Changing a nanobody's interface with a lithostathine-like protein

The target is a lithostathine-like protein from Hyalella azteca, or possibly one domain of it. Its binding site is built mostly from loops, with some strand and helix.

Target sequence: MELPKLLYHTCEITQACKPGFEAVGGFCYFFSTNAVNFATARSSCPLGSVLAYPSSAAQMADLVAYLNNNKSGITDWWVALTLNAGQWFWSDGTVTTGENLGNSNNEPCARLDAPPNYAPRDNSCTITYRFVCQYK

Starting nanobody: EVQLVESGGGLVQAGGSLRLSCAASGSISGAEKAGWYRQAPGKQRVVVASIHSDGDANYSNSVKGRFTISRDNAKNTVYLQMNSLKPEDTAVYYCWLRYHPDDPYWGQGTQVTVSS

Here is the predicted structure of the unmutated complex.
């Protein structure tokens, strides 16, 4: 019987994201229409979601491809990537590096910068960008 | 505000080259980003190249190694050098400039047609 406990969870996992969220590579994302500073971005994610942390190469690649194919505007997106004690951390604790991720405490927040690569780039947390959230 | 006019498009044989220019009506030195996107018939617009104010250039995988973006702040012009052109590069090419925090300015586009 394919309907029991596992199928229900599998169907729920494969169902479309809640209204306002978009499915990309097995994750559900919310893309803001407004630009805010980093702190406001982090607190403005819809209930059940947090600022996105695409910490694996596969997740990042899927998100970047989606942005290029589905978000034709030229915009940057705040993500949950911050500088702490000289290292850059995704909010899941994963450490990363990048050509445009510096070591200045004046620029300790990062966003996905400029198509077509959307490479992470640092800035002051007070600058306003749109933001992207994901399911926890 | 700022107006953008693309030029340099046209018909070219596969394997050929074109240089697109994007002339701005005002100073581009304050633009933190500039770039090019293209729209092929029946397809969505895709960004093919961008360049940051510090000269850091980024390319889509489909054009990397063949296209070169540059900006000349003294001439208020952004360029796209397109080499080794393929029929799949056929599209309308649009330049854009962004002055944070403002939305980007876009040009009207220039047609590039690559014949096989």

Numbering runs sequentially along each chain, not by an antibody scheme, and residues belong to the binder unless assigned to the target. All structures and binding outcomes here are computer predictions, not measurements. Each variant is made from the working design, the best so far, and compared with it.

The first variant combines S50E and Y59E in CDR2. S50 hydrogen-bonds to the backbone of target P115, and the backbone of Y59 bonds to target N117. With both changes in place, predicted binding is weaker than for the starting design. The model cannot place this variant reliably, though a charged glutamate plausibly fits poorly where serine meets the target backbone.

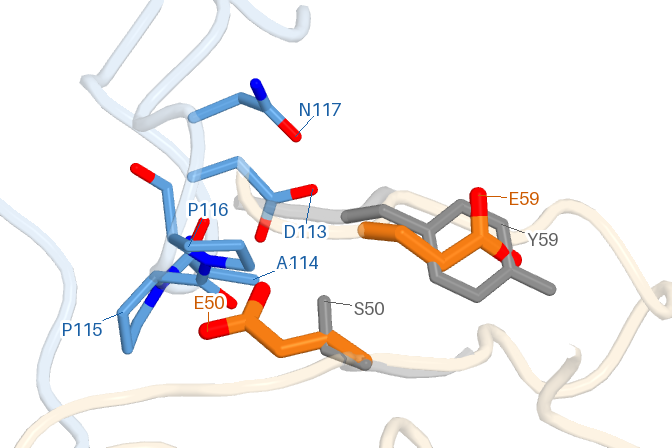
S50E and Y59E laid onto the earlier pose near target P115 and N117, with old side chains gray, new ones orange and target residues blue. Dashes in these pictures mark polar contacts in a single prediction; some don't hold up in repeat predictions, and the text doesn't count them.

S50G and H100A remove that serine's side chain and a CDR3 histidine that rests on target I127 and Y129 and bonds to the backbone of target T128. The pair is predicted to weaken binding. No dependable structure emerges, and lost contacts at either position could be responsible.

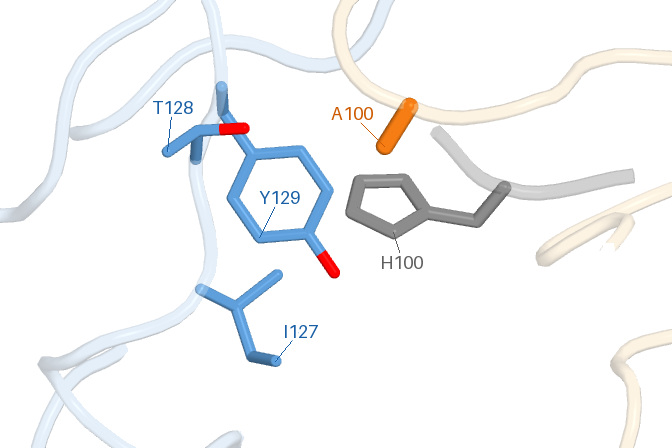
H100A with target I127, T128 and Y129.

Y59Q comes with P104M, which replaces a CDR3 proline lying against target I74. Together they weaken computed binding to the target. The pose is uncertain. Glutamine could keep the backbone bond at 59, so altered CDR3 shape is one possible cause.

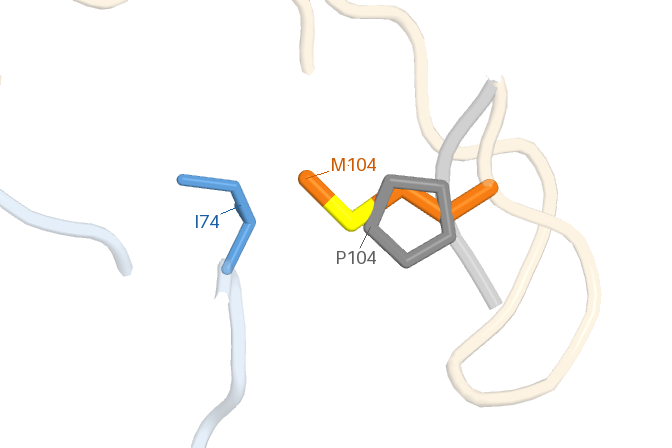
P104M laid onto the earlier pose beside target I74.

S50K is paired with N58L, where the asparagine sits against target P116 and N117. Next to the working design, this variant is expected to bind worse. Its contacts cannot be trusted, but lysine may crowd the target loop that serine bonds to.

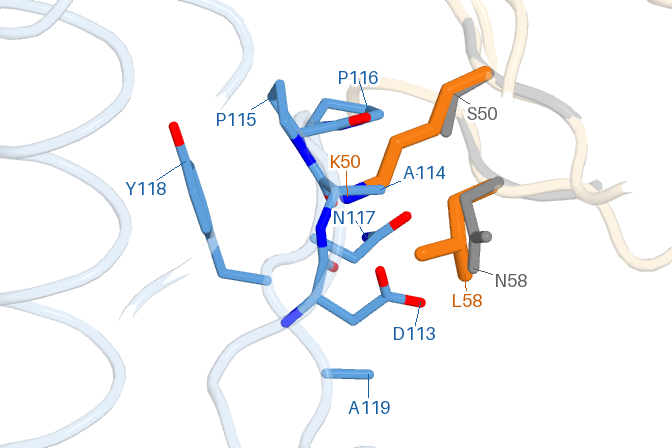
S50K and N58L laid onto the earlier pose along target D113 to A119.

S50G returns with D54Y, which replaces an aspartate salt-bridged to target R121. The combination is unfavorable for predicted binding. The model settles on no clear arrangement, perhaps because glycine lacks the hydroxyl and tyrosine the charge that held CDR2 in place. The starting sequence remains the working design.

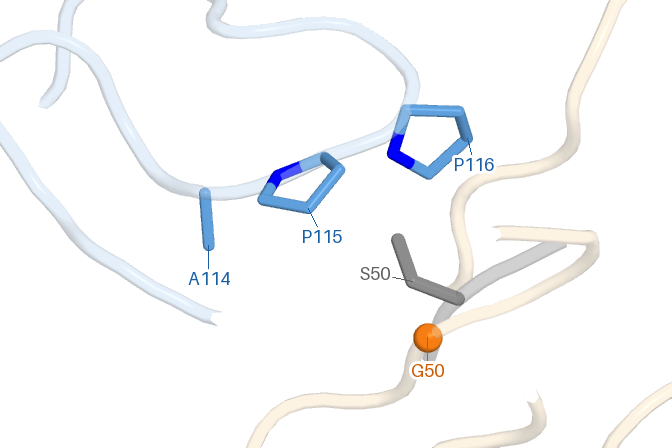
S50G with target A114, P115 and P116.

S53R changes a CDR2 residue with no lasting target contact, and P104S replaces the proline against target I74. With these in place, modelled binding is far stronger, and both are carried forward. R53 still finds no steady partner, while S104 and framework Y37 now hydrogen-bond to the backbone of target G73. K33 gains packing against target T75 and D113, although the W96 packing and R98 hydrogen bond to target I74 go, as does the D56 bond to target N100. Serine may let the binder reseat against exposed backbone, but neither change is tested alone.

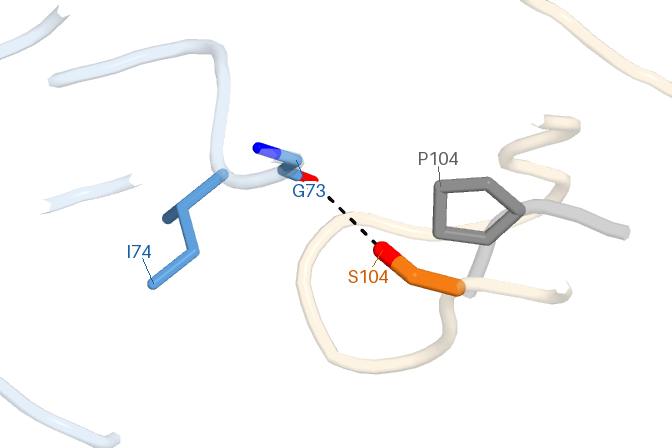
P104S with target G73 and I74.

S50W and H52E replace the serine at target P115 and a histidine that now bonds to target D113 and leans on target R121. They are predicted to weaken binding greatly. No reliable pose is found. Tryptophan may be too bulky, and glutamate may be repelled by target D113.

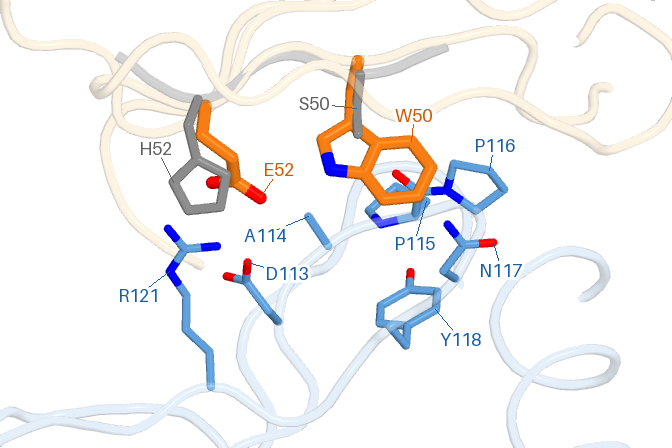
S50W and H52E laid onto the earlier pose near target D113, P115 and R121.

Next come Y59R and R98F. Y59 now only grazes target P116, while R98 in CDR3 lies along target I74 and T75, bonding to the latter and to the backbone of target G73. The changes greatly strengthen predicted binding and join the working design. R59 remains marginal, and F98 packs against target D76. E32 gains a salt bridge to target R111 but also nears the acidic target D76 and D113. W96 and S104 lose bonds to target G73, and K33 leaves target T75. An aromatic ring may suit this surface, though such mixed contacts do not fully explain the gain.

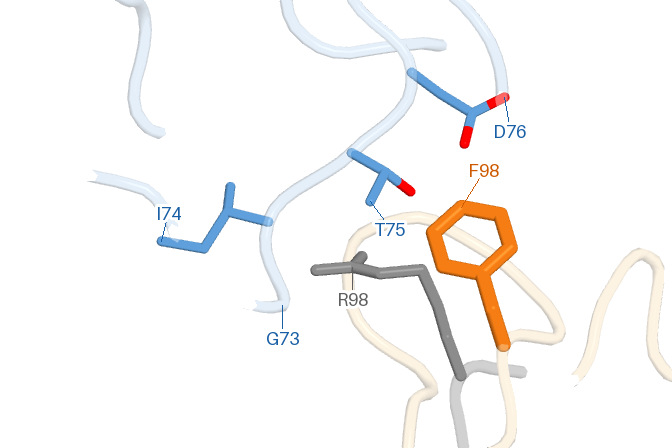
R98F with target G73 to D76.

R59K alters the residue grazing target P116, and W96L replaces a CDR3 tryptophan covering target G73 and T75. Compared with the working design, this variant is computed to bind far worse. Its placement is unresolved. Since R59K keeps the charge, loss of the broad indole ring is the likelier cause.

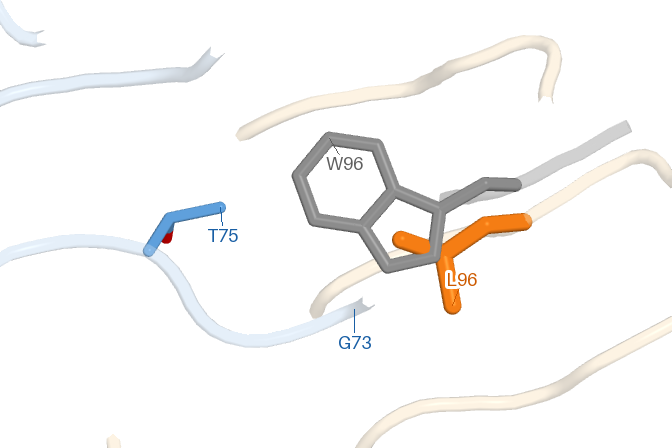
W96L with target G73 and T75.

N58K and F98Y replace an asparagine now hydrogen-bonded to target N117 and the phenylalanine against target D76. The pair is favorable for predicted binding and is kept. K58 forms a salt bridge with target E99, and Y98 packs against target T75 and D76 while hydrogen-bonding to the aspartate. K33 regains target T75 and W96 reaches target P115. E32 leaves its charged neighbors on the target, while D56 comes near the like-charged target E99. Both new side chains seem to complement acidic groups, so either could contribute.

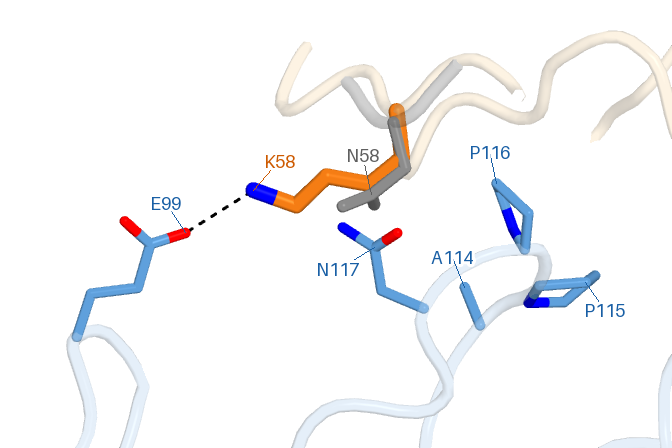
N58K with target E99, P116 and N117.

S50R and Y98S replace the serine nestled against target P115 and the tyrosine on target T75 and D76. With them in place, binding is expected to be far weaker. The model offers no trustworthy geometry, but arginine may not fit at 50, and serine cannot cover what a ring does.

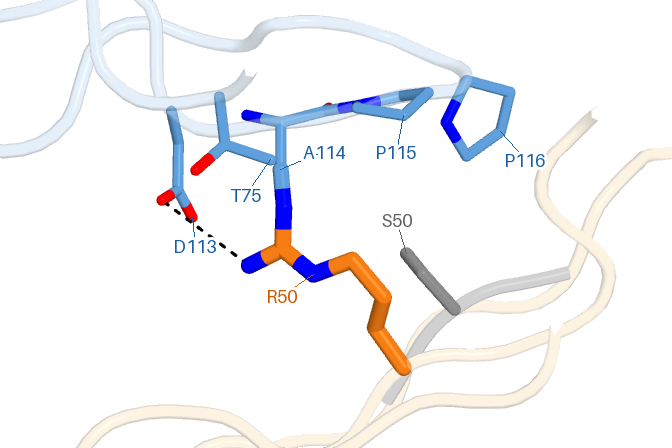
S50R with target T75 and D113 to P116.

S50N and W96Y alter the same serine and the tryptophan, which now spans target G73, T75 and P115 and bonds to the glycine's backbone. They sharply weaken modelled binding. The pose is again doubtful. Even related side chains may lack the precise shape needed at one or both positions.

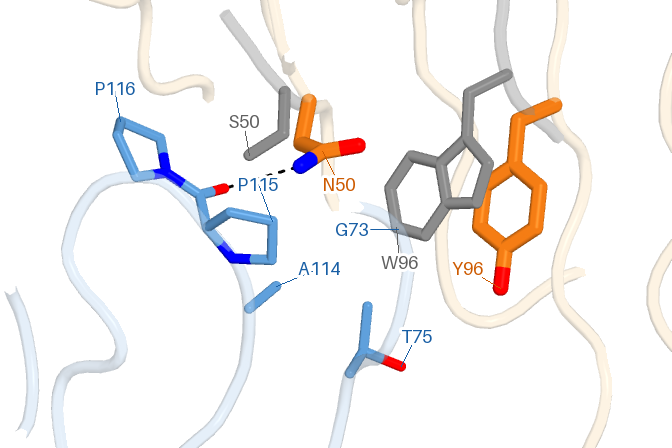
W96Y and S50N with target G73, T75 and P115.

D54E lengthens the acid paired with target R121, and R59G strips the side chain from the residue brushing target P116. They leave predicted binding essentially unchanged and are not adopted. E54 keeps the salt bridge, G59 stays marginal, and K58 gains packing against target P116. Charge seems to matter more than length at 54, and the side chain at 59 looks dispensable.

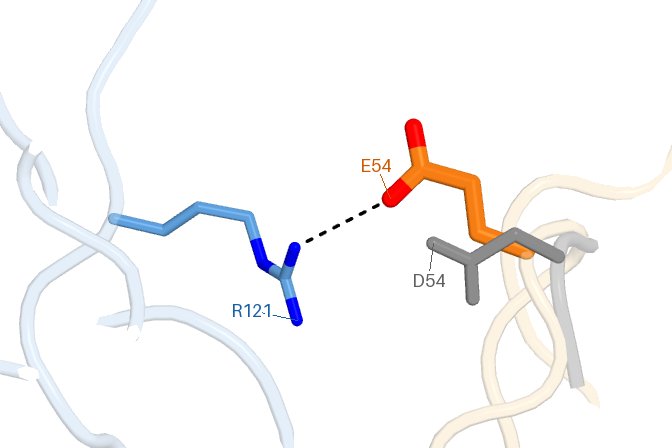
D54E with target R121.

R59G is then paired with S50R, again replacing the serine bonded to target P115. Beside the working design, this variant is predicted to bind far worse. The binder shifts, leaving R50 just skimming target A114 and G59 without a steady contact. Packing is lost between K33 and target T75, H52 and target R121, and W96 and target P115. Because R59G was tolerated alongside D54E, arginine at 50 is the probable cause.

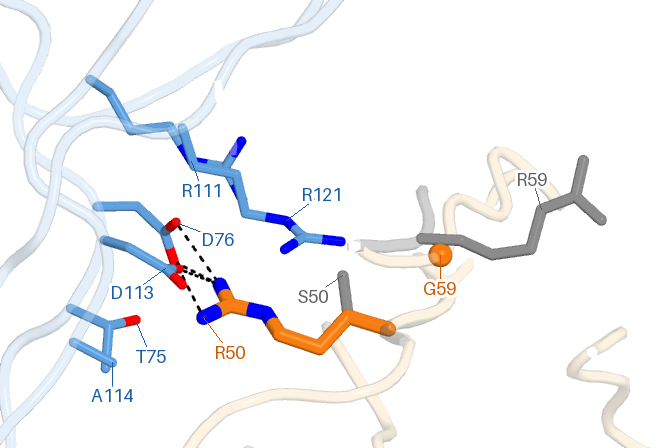
S50R and R59G, with the old binder laid onto the new pose, near target T75, A114 and R121.

R59Y restores tyrosine at the fringe by target P116, while Y98N replaces the ring on target T75 and D76. This is unfavorable for computed binding. N98 scarcely reaches those residues, and Y59 only brushes target P116 and N117. K58 gains packing against target P116, but Y37, W96 and P101 lose theirs against target S72, P115 and A35, respectively. The ring at 98 probably helps seat the surrounding interface.

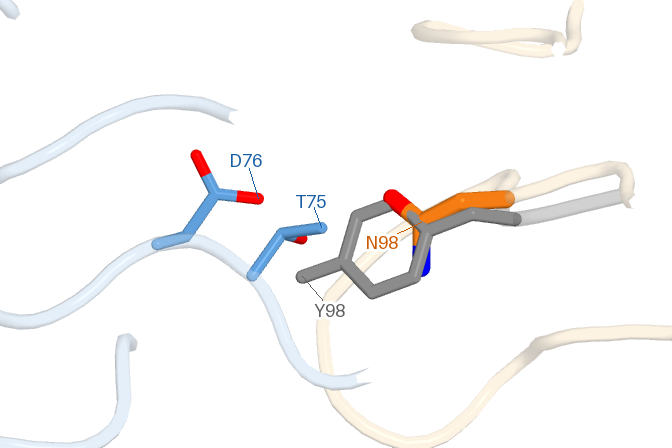
Y98N with target T75 and D76.

D56P and R59P replace an aspartate lying between target R121 and E99 and the arginine near target P116. With both prolines in place, predicted binding is about the same, and the working design stays. P56 has no steady contact and P59 remains peripheral. K58 loses its bridge to target E99, and W96 its packing against target P115. Relief of the repulsion between D56 and target E99 may offset these losses and that of the bridge from D56 to target R121.

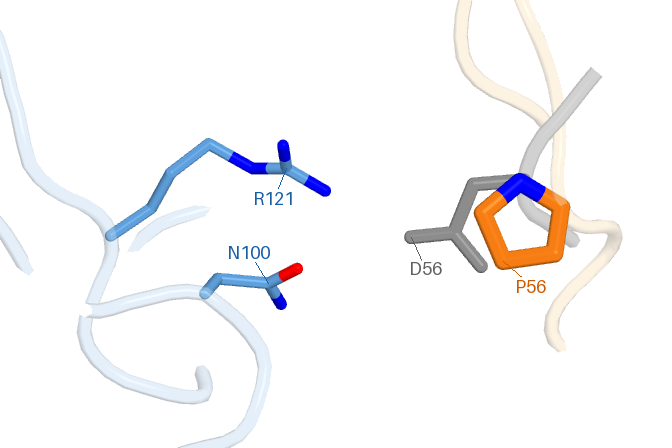
D56P with target N100 and R121.

The best design overall carries S53R, N58K, Y59R, R98Y and P104S. It is predicted to bind far better than the start, and its interface is modelled with confidence.

Final sequence: EVQLVESGGGLVQAGGSLRLSCAASGSISGAEKAGWYRQAPGKQRVVVASIHRDGDAKRSNSVKGRFTISRDNAKNTVYLQMNSLKPEDTAVYYCWLYYHPDDSYWGQGTQVTVSS

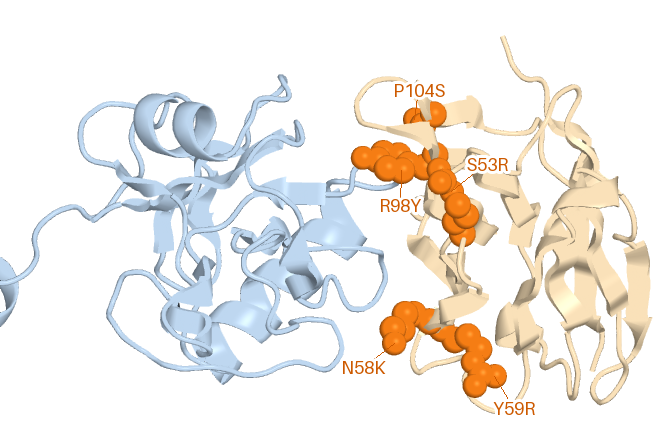
The whole final complex, with the target pale blue, the binder pale orange and side chains that differ from the start as orange spheres.

The predictions favor a binder that covers target G73 to D76 with aromatic rings and hydrogen bonds: tryptophan at 96 and tyrosine, or perhaps phenylalanine, at 98, supported by framework Y37 and W106. They favor a small serine at 50 against target P115, since every variant replacing it fares worse, although always with a second change. Around this core, charges are matched: K33 with target D76 and D113, an acid at 54 beside H52 with target R121, K58 with target E99, and D102 with target R130. R53 and S104 are favored as a pair, while 56 and 59 appear tolerant in the final setting. The changes to avoid, by these predictions, are replacing S50, shrinking W96, putting a small polar residue at 98 and, more tentatively, placing an acid at 52 next to target D113.